Client: What surface does this minibinder cover on its target, the probable 3-mercaptopyruvate sulfurtransferase (tum1) of Schizosaccharomyces pombe?

The target is: MFSVGKKISFILPIKGVLQKLKDNAQKTVLLDATWYLPTDTKNGKKEYLESRLPGAQYFDIDEAKDHKNPLPHMLPPADEFASYVGKLGIDRNTNVIIYDRKGFFSSPRVFWTFKVFGHEHVFLFPNAFNAWKTEGLELETGEPRTPKPVVYEGAKLNKDLVASFDDIVKVIESPDAAGVHIVDARAHERFLGNVPESRPGLASGHIPTSINIPFTETTAAGITAPKPEEDLEKVFSSHGLTDKSVPIITSCGSGVTASVLFAALKECGFKDVRVYDESWSGYGKRANEDSSLLATGP

The 81-residue starting binder is: SPEEVEKYIIMAKWIFYNAEEYLEDGKYDRALETVNLALKHAHRAHELSKKYGHTDLAEEAKRLIEEIEKLLQEIEDAMQS

Here is the predicted structure of the unmutated complex.
Amino acid sequence: MFSVGKKISFILPIKGVLQKLKDNAQKTVLLDATWYLPTDTKNGKKEYLESRLPGAQYFDIDEAKDHKNPLPHMLPPADEFASYVGKLGIDRNTNVIIYDRKGFFSSPRVFWTFKVFGHEHVFLFPNAFNAWKTEGLELETGEPRTPKPVVYEGAKLNKDLVASFDDIVKVIESPDAAGVHIVDARAHERFLGNVPESRPGLASGHIPTSINIPFTETTAAGITAPKPEEDLEKVFSSHGLTDKSVPIITSCGSGVTASVLFAALKECGFKDVRVYDESWSGYGKRANEDSSLLATGP
Amino acid sequence: SPEEVEKYIIMAKWIFYNAEEYLEDGKYDRALETVNLALKHAHRAHELSKKYGHTDLAEEAKRLIEEIEKLLQEIEDAMQS
């Protein structure tokens, strides 16, 4: 147990997942957070209904959202978050272990969502299906269990983990005084403004002063797992992110891959990391109407 | 190695717990499928523990198999009622 004396990571290999199940099975929930881009023909809920890690529940990013906001995947109100996860059998003391079928793509968004509402017993399990298969463990098939609902108390939005459009404007209006790095997880050509956005009405480019770290720079074997911490530190330092006390705001298209960077930065010990939930879906519309909000190129 | 056996014991216990929940919910077909999956993991643990000479783990796996078989009988009895 006490052999190395290193910090305990929230990113668990299968051995860590098995340990959590061993220690407190009755208070542990596995969450399938599989989500695909709208342009993808696959459906995460359909795949979950066909097979899953034994006992897993499904967290639907497109259901657990602010339904009154036209922007994609915006955080739900705290009481709706509480109601949603309570129906999954999750209370404040539940150990929540989150995976997605792509490996390390949509599960960080759900991880961040739990963190935002004050749930501290939350962990990521990257590369879950390959790890399961490699260990000789089987999947569960057939109709999934409907858990007994519980009451989730004390969900409250932690503003220290979320950035607003106003927060972004403050940074770009006074970049030296703000001392905040805005980090864009989108593909490089989208950041440069060299390709149109898939959604109509969005400018091509990026937030002024922001730097680009495409989220795939932080992952291994495509997007199946995060890079080891040592390699993540090299990625961040190569982009000038070395002082772990400097505030960082991550952004992307809609907040999903910005959460991959959030998790990678937190794993490396960055102390003040927020996700800009609107991301380009909201910002890009404003930048299309106001060119002072738009930058292009390197 | 004992870690190879322990993962199957852990998983068998986890799946067994899920099978108990299915039985309580009256989902007998699912409970039956789930308890058989638990039994498969427990038998694998027992097989490997004997292969590697891990006597304490072999005894644990055997006791687990017996518990799972009792649940299997409870599910079968419930399906006949």
């Amino acid at each position: 147990m006490f052999s190395v004396g290193k910090k305990i990571s929230f990113i668990l290999p299968i051995k860590g997942v098995l340990q959590k199940l061993k220690d407190n099975a009755q208070k542990t929930v596995l969450l399938d957070a599989t989500w695909y881009l709208p342009t993808d023909t696959k459906n995460g809920k359909k795949e979950y209904l066909e097979s899953r890690l034994p006992g897993a529940q499904y967290f639907d990013i497109d259901e657990a959202k602010d339904h009154k906001n036209p922007l994609p995947h915006m955080l739900p109100p705290a009481d709706e978050f509480a109601s949603y996860v309570g129906k999954l059998g999750i209370d404040r003391n539940t150990n929540v272990i989150i995976y997605d079928r792509k490996g390390f793509f949509s599960s960080p968004r759900v991880f961040w969502t739990f963190k935002v509402f004050g749930h501290e017993h939350v962990f990521l399990f990257p590369n879950a299906f390959n790890a399961w298969k490699t260990e000789g463990l089987e999947l569960e098939t057939g109709e999934p269990r409907t858990p007994k609902p519980v009451v989730y108390e004390g969900a409250k939005l932690n503003k220290d983990l979320v950035a607003s459009f106003d927060d972004i404007v403050k940074v770009i209006e006074s970049p030296d005084a703000a001392g905040v790095h805005i980090v864009d997880a989108r593909a490089h050509e989208r950041f440069l403004g060299n390709v149109p956005e898939s959604r109509p009405g969005l400018a091509s480019g990026h937030i002024p002063t922001s730097i680009n770290i495409p989220f795939t720079e932080t992952t291994a074997a495509g997007i199946t797992a995060p890079k080891p911490e040592e390699d993540l530190e090299k990625v961040f330092s190569s982009h000038g992110l070395t002082d772990k006390s400097v505030p960082i705001i991550t952004s992307c298209g809609s907040g999903v891959t910005a959460s991959v960077l959030f998790a990678a930065l937190k794993e490396c010990g960055f102390k003040d990391v927020r996700v800009y939930d609107e991301s380009w879906s909201g910002y890009g519309k404003r930048a299309n109407e106001d060119s002072s909000l738009l930058a292009t190129g390197p | 190695s004992p870690e190879e056996v322990e993962k199957y014991i852990i998983m068998a216990k986890w799946i067994f717990y899920n099978a108990e929940e299915y039985l309580e919910d009256g989902k007998y077909d699912r409970a039956l499928e789930t308890v058989n999956l638990a039994l498969k993991h427990a038998h694998r643990a027992h097989e490997l523990s004997k292969k590697y000479g891990h006597t304490d783990l072999a005894e644990e796996a055997k006791r687990l198999i017996e518990e799972i078989e009792k649940l299997l009988q409870e599910i079968e009895d419930a399906m006949q009622s």

Consultant: Two binder helices cover a hydrophobic patch around target Leu18, Trp132 and Leu137, and a charged loop carrying Glu138, Glu140 and Arg145. All structures and binding effects here are model predictions, not experimental findings.

Client: The first trial changes binder Lys40 to Tyr. What happens?

Consultant: Lys40, on the second helix, forms a salt bridge with target Glu138. The substitution is predicted to be strongly deleterious, and the binder can no longer be placed reliably. Losing a positive charge beside an acid may be responsible. The start remains the running best.

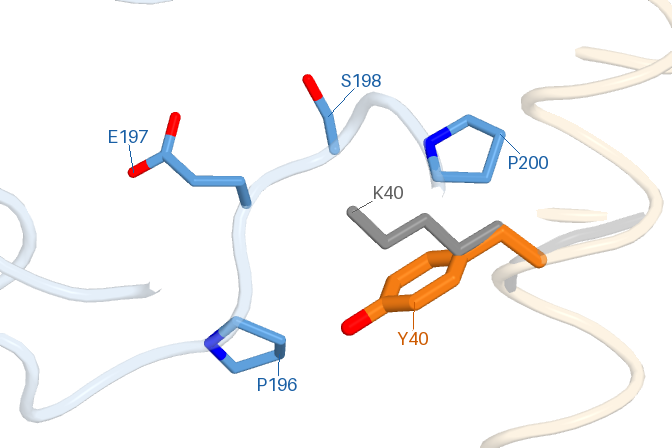
Binder Lys40 (gray) to Tyr (orange), with the old binder laid onto the new pose and target Pro196, Glu197, Ser198 and Pro200 in blue. Here and below, any dashes link polar atoms that lie close in one sampled model; a bond that most other predictions lack is treated as absent in the text.

Client: What about binder Thr34 to Met?

Consultant: Thr34, also on the second helix, makes no consistent contact with the target. This one is predicted to be strongly beneficial. Met34 rests against target Glu140, probably because its long, flexible side chain spans a gap that threonine cannot. It joins the running best.

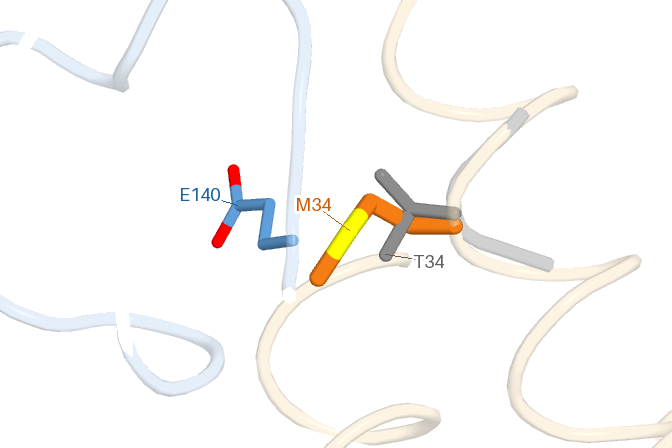
Binder Thr34 to Met, with target Glu140.

Client: And binder His41 to Phe?

Consultant: His41, further along that helix, only grazes target Leu137 and Glu138. Phenylalanine is predicted to be strongly deleterious, so histidine stays. The new ring lies against Leu137, but binder Tyr8 loses that leucine and binder Ile15 loses target Pro54. Gains elsewhere, including a salt bridge from binder Glu6 to target Lys22, apparently do not compensate.

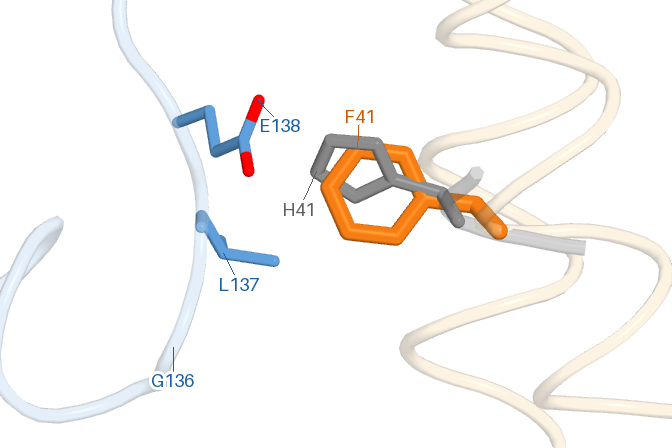
Binder His41 to Phe, with target Gly136, Leu137 and Glu138.

Client: How does binder Met34 to Tyr fare?

Consultant: Met34 leans on target Glu140. Replacing it is predicted to be highly deleterious, leaving no dependable binding arrangement. A broad, rigid ring may not fit where a flexible chain does. Met34 is kept.

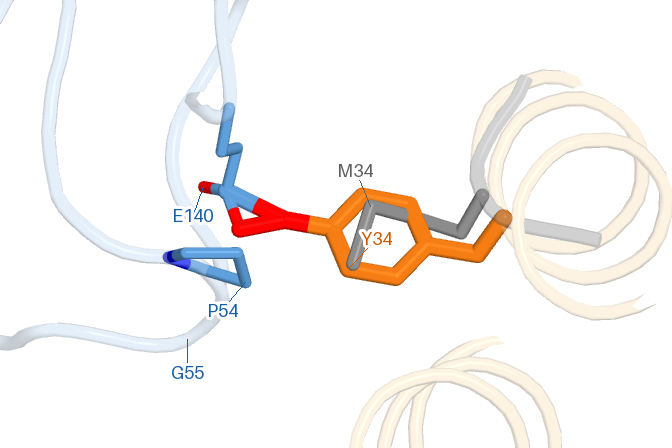
Binder Met34 to Tyr, with target Pro54, Gly55 and Glu140.

Client: What does binder His41 to Arg do?

Consultant: Histidine has just its light touch on target Leu137 and Glu138. Arginine is predicted to be strongly deleterious and is not carried forward. The complex is too uncertain for contacts to explain why, but a nearby acid seems insufficient reason to add a positive charge.

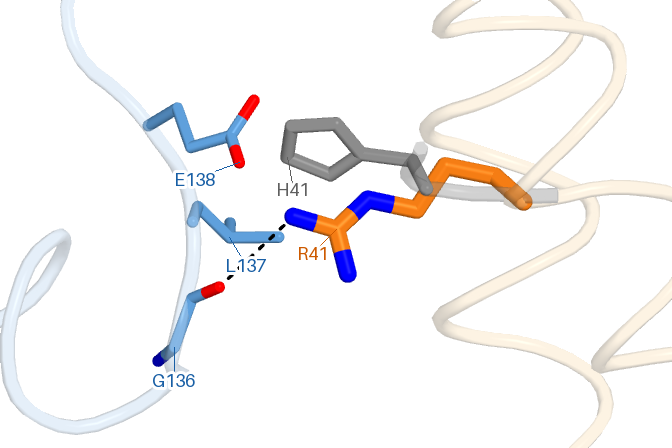
Binder His41 to Arg, with target Gly136, Leu137 and Glu138.

Client: And binder His41 to Tyr?

Consultant: Starting from the same marginal contacts, this substitution is predicted to be beneficial and enters the running best. Tyr41 sits against target Leu137 and hydrogen-bonds to the backbone of Glu138, while binder Asn18 gains a hydrogen bond to target Arg145. Since phenylalanine lacks only the hydroxyl, that group probably makes the difference by anchoring the ring.

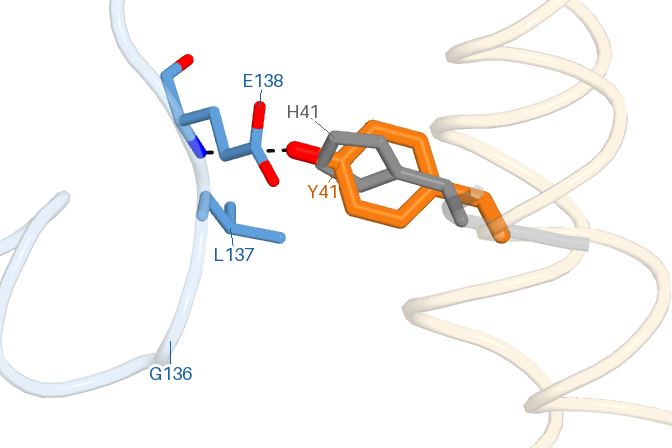
Binder His41 to Tyr, with target Gly136, Leu137 and Glu138.

Client: What happens with binder Tyr41 to Trp?

Consultant: Tyr41 combines packing against target Leu137 with its bond to the Glu138 backbone. The change is predicted to be deleterious by a wide margin, so tyrosine stays. Trp41 touches both residues but lacks the hydrogen bond, and binder Ile10 and Met11 lose target Leu21 and Leu18, respectively. A larger ring seems a poor exchange for a well-placed hydroxyl.

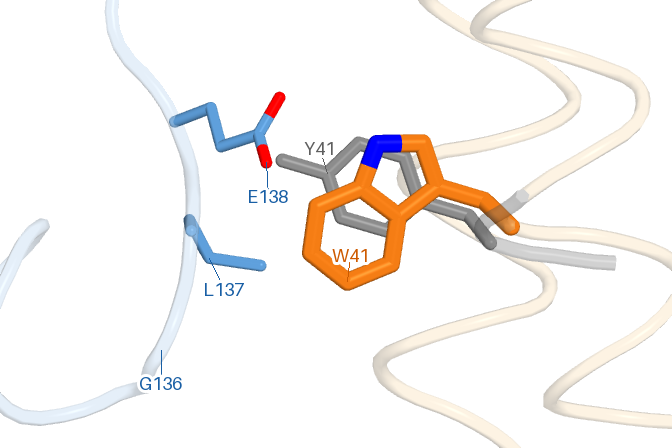
Binder Tyr41 to Trp, with target Gly136, Leu137 and Glu138.

Client: How about binder Asp25 to Gln?

Consultant: Asp25, near the end of the first helix, brushes target Thr146. Glutamine is predicted to be deleterious and is dropped. It lies against Thr146 and hydrogen-bonds to its backbone, but binder Glu21 loses its salt bridge with target Arg145. Removing negative charge near that arginine may cost more than the new bond returns.

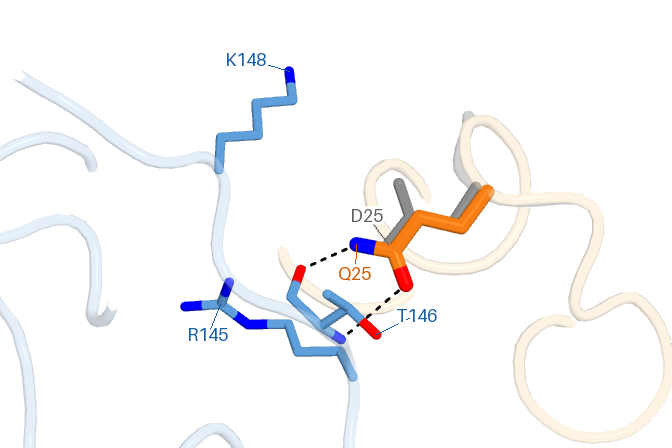
Binder Asp25 to Gln, with target Arg145, Thr146 and Lys148.

Client: And binder Asp25 to His?

Consultant: Again, the aspartate only skims target Thr146. Histidine is predicted to be strongly deleterious, with no trustworthy placement of the binder. Lost charge or ring shape could matter, though there are no reliable contacts to judge by. The running best is unchanged.

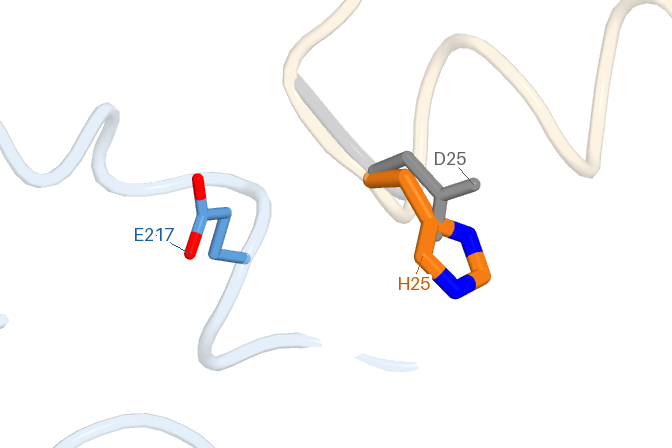
Binder Asp25 to His, with the old binder laid onto the new pose and target Glu217 drawn.

Client: What does binder Glu21 to Gln do?

Consultant: Glu21, on the first helix, lies along target Arg145 and forms a salt bridge with it. This substitution is predicted to be neutral, and Glu21 is retained. Gln21 keeps the packing and hydrogen-bonds to Arg145, while binder Asp25 picks up a salt bridge to that arginine, which plausibly offsets the loss.

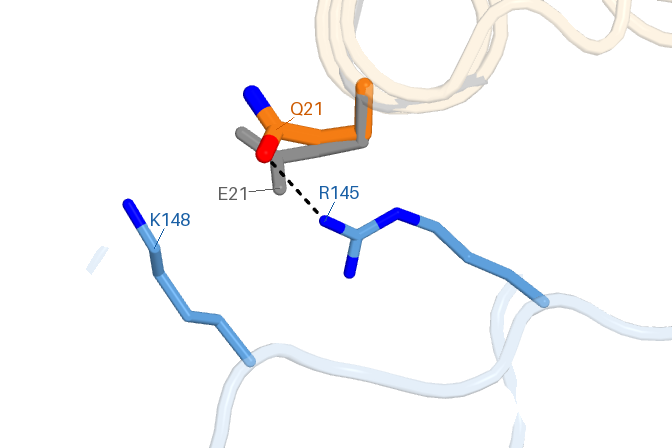
Binder Glu21 to Gln, with target Arg145 and Lys148.

Client: How does binder Asp25 to Glu fare?

Consultant: In the running best, Asp25 still has only slight contact with target Thr146. Glutamate is predicted to be beneficial and is carried forward. It nestles against target Arg145 and Thr146, forming a salt bridge with the former and a hydrogen bond to the latter's backbone. It likely succeeds by combining glutamine's reach with aspartate's charge.

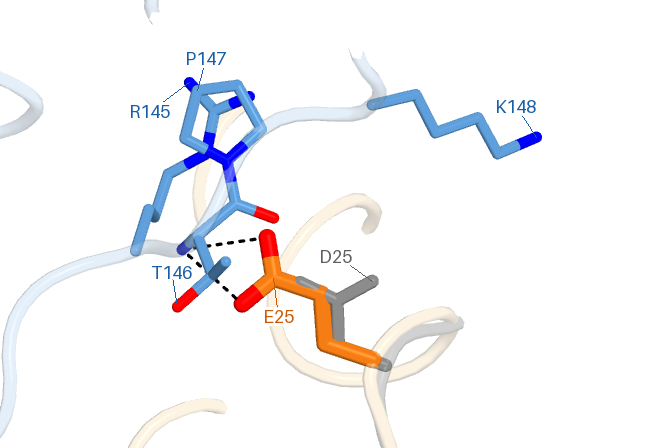
Binder Asp25 to Glu, with target Arg145, Thr146, Pro147 and Lys148.

Client: And binder Glu25 to Asn?

Consultant: Glu25 engages both target Arg145 and Thr146. Asparagine is predicted to be strongly deleterious, so glutamate stays. Asn25 keeps the Thr146 backbone bond but loses the salt bridge and packing, presumably because it is shorter and uncharged.

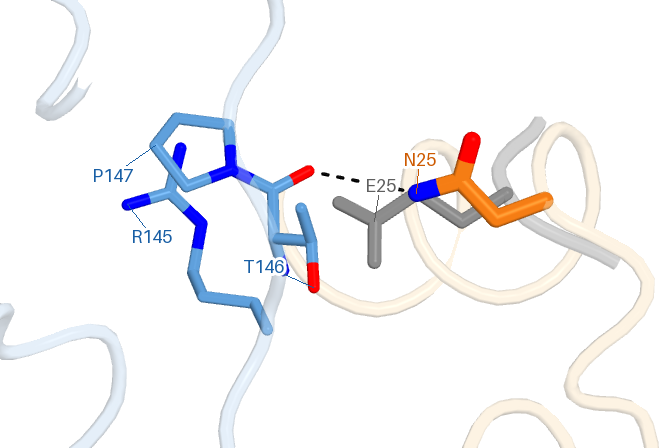
Binder Glu25 to Asn, with target Arg145, Thr146 and Pro147.

Client: What about binder Lys27 to Glu?

Consultant: Lys27, in the loop between the two helices, forms a salt bridge with target Glu143 and hydrogen-bonds to Thr146 and the Pro144 backbone. Reversing its charge is predicted to be highly deleterious. Those bonds vanish, and Glu27 sits close to Glu143, where the two acids probably repel. Lys27 is kept.

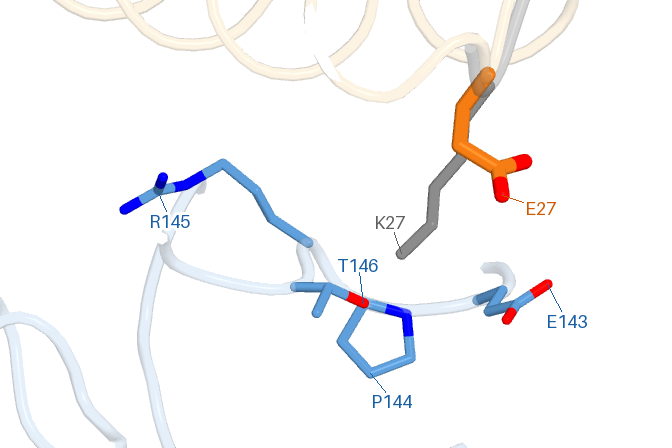
Binder Lys27 to Glu, with target Glu143, Pro144, Arg145 and Thr146.

Client: What happens with binder Tyr22 to Arg?

Consultant: Tyr22, on the first helix, rests against target Glu140, Pro144 and Arg145, and hydrogen-bonds to Glu140 and the backbones of Glu143 and Arg145. The substitution is predicted to be strongly deleterious, and no reliable complex emerges. Arginine probably cannot reproduce that combination of ring packing and hydrogen bonding, so Tyr22 remains.

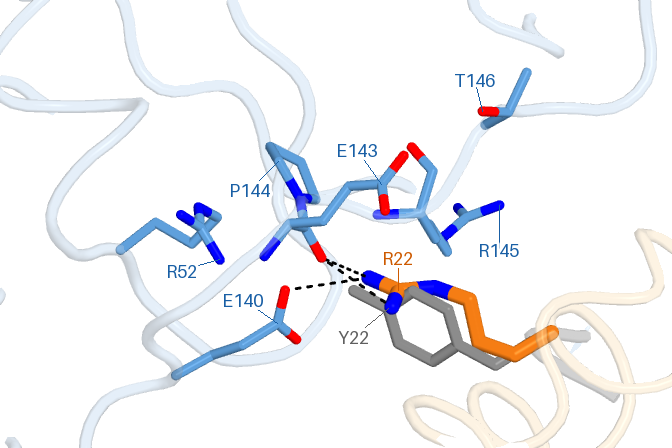
Binder Tyr22 to Arg, with target Arg52, Glu140 and Glu143 through Thr146.

Client: Which design ranks best overall?

Consultant: The one combining Thr34 to Met, His41 to Tyr and Asp25 to Glu. It ranks far above the start, and its interface is predicted with confidence.

Its sequence is: SPEEVEKYIIMAKWIFYNAEEYLEEGKYDRALEMVNLALKYAHRAHELSKKYGHTDLAEEAKRLIEEIEKLLQEIEDAMQS

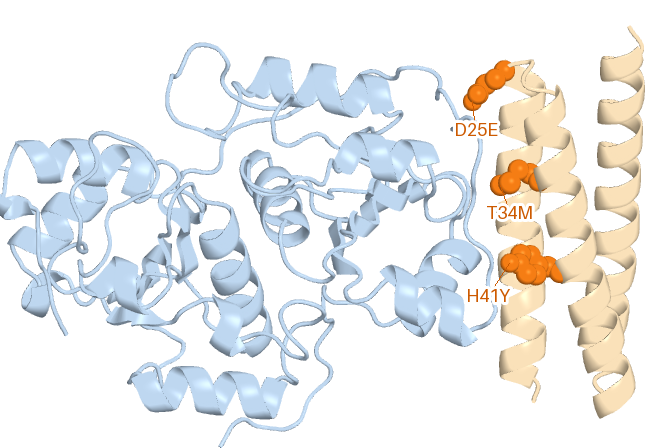
The whole final complex, with the target pale blue, the binder pale orange and side chains that differ from the start as orange spheres.

Client: So what does this target want from a binder?

Consultant: In the modelled complex, binder Ile10, Met11 and Trp14 cover the hydrophobic patch, while binder Lys7 and Arg30 pair with target Glu135 and Glu140, although no trial tests those positions.

Along the target's charged loop, the predictions favor opposite charges with enough reach: binder Glu25 for target Arg145, binder Lys27 for target Glu143 and binder Lys40 for target Glu138. They also favor a flexible methionine at binder position 34, and tyrosines at 22 and 41 that both pack and hydrogen-bond to the target's backbone. Position 21 accepts either glutamate or glutamine.

They argue against uncharged side chains at binder position 25, an acid at 27, tyrosine at 34 or 40, arginine at 22 or 41, and phenylalanine or tryptophan at 41, where packing comes without the backbone hydrogen bond.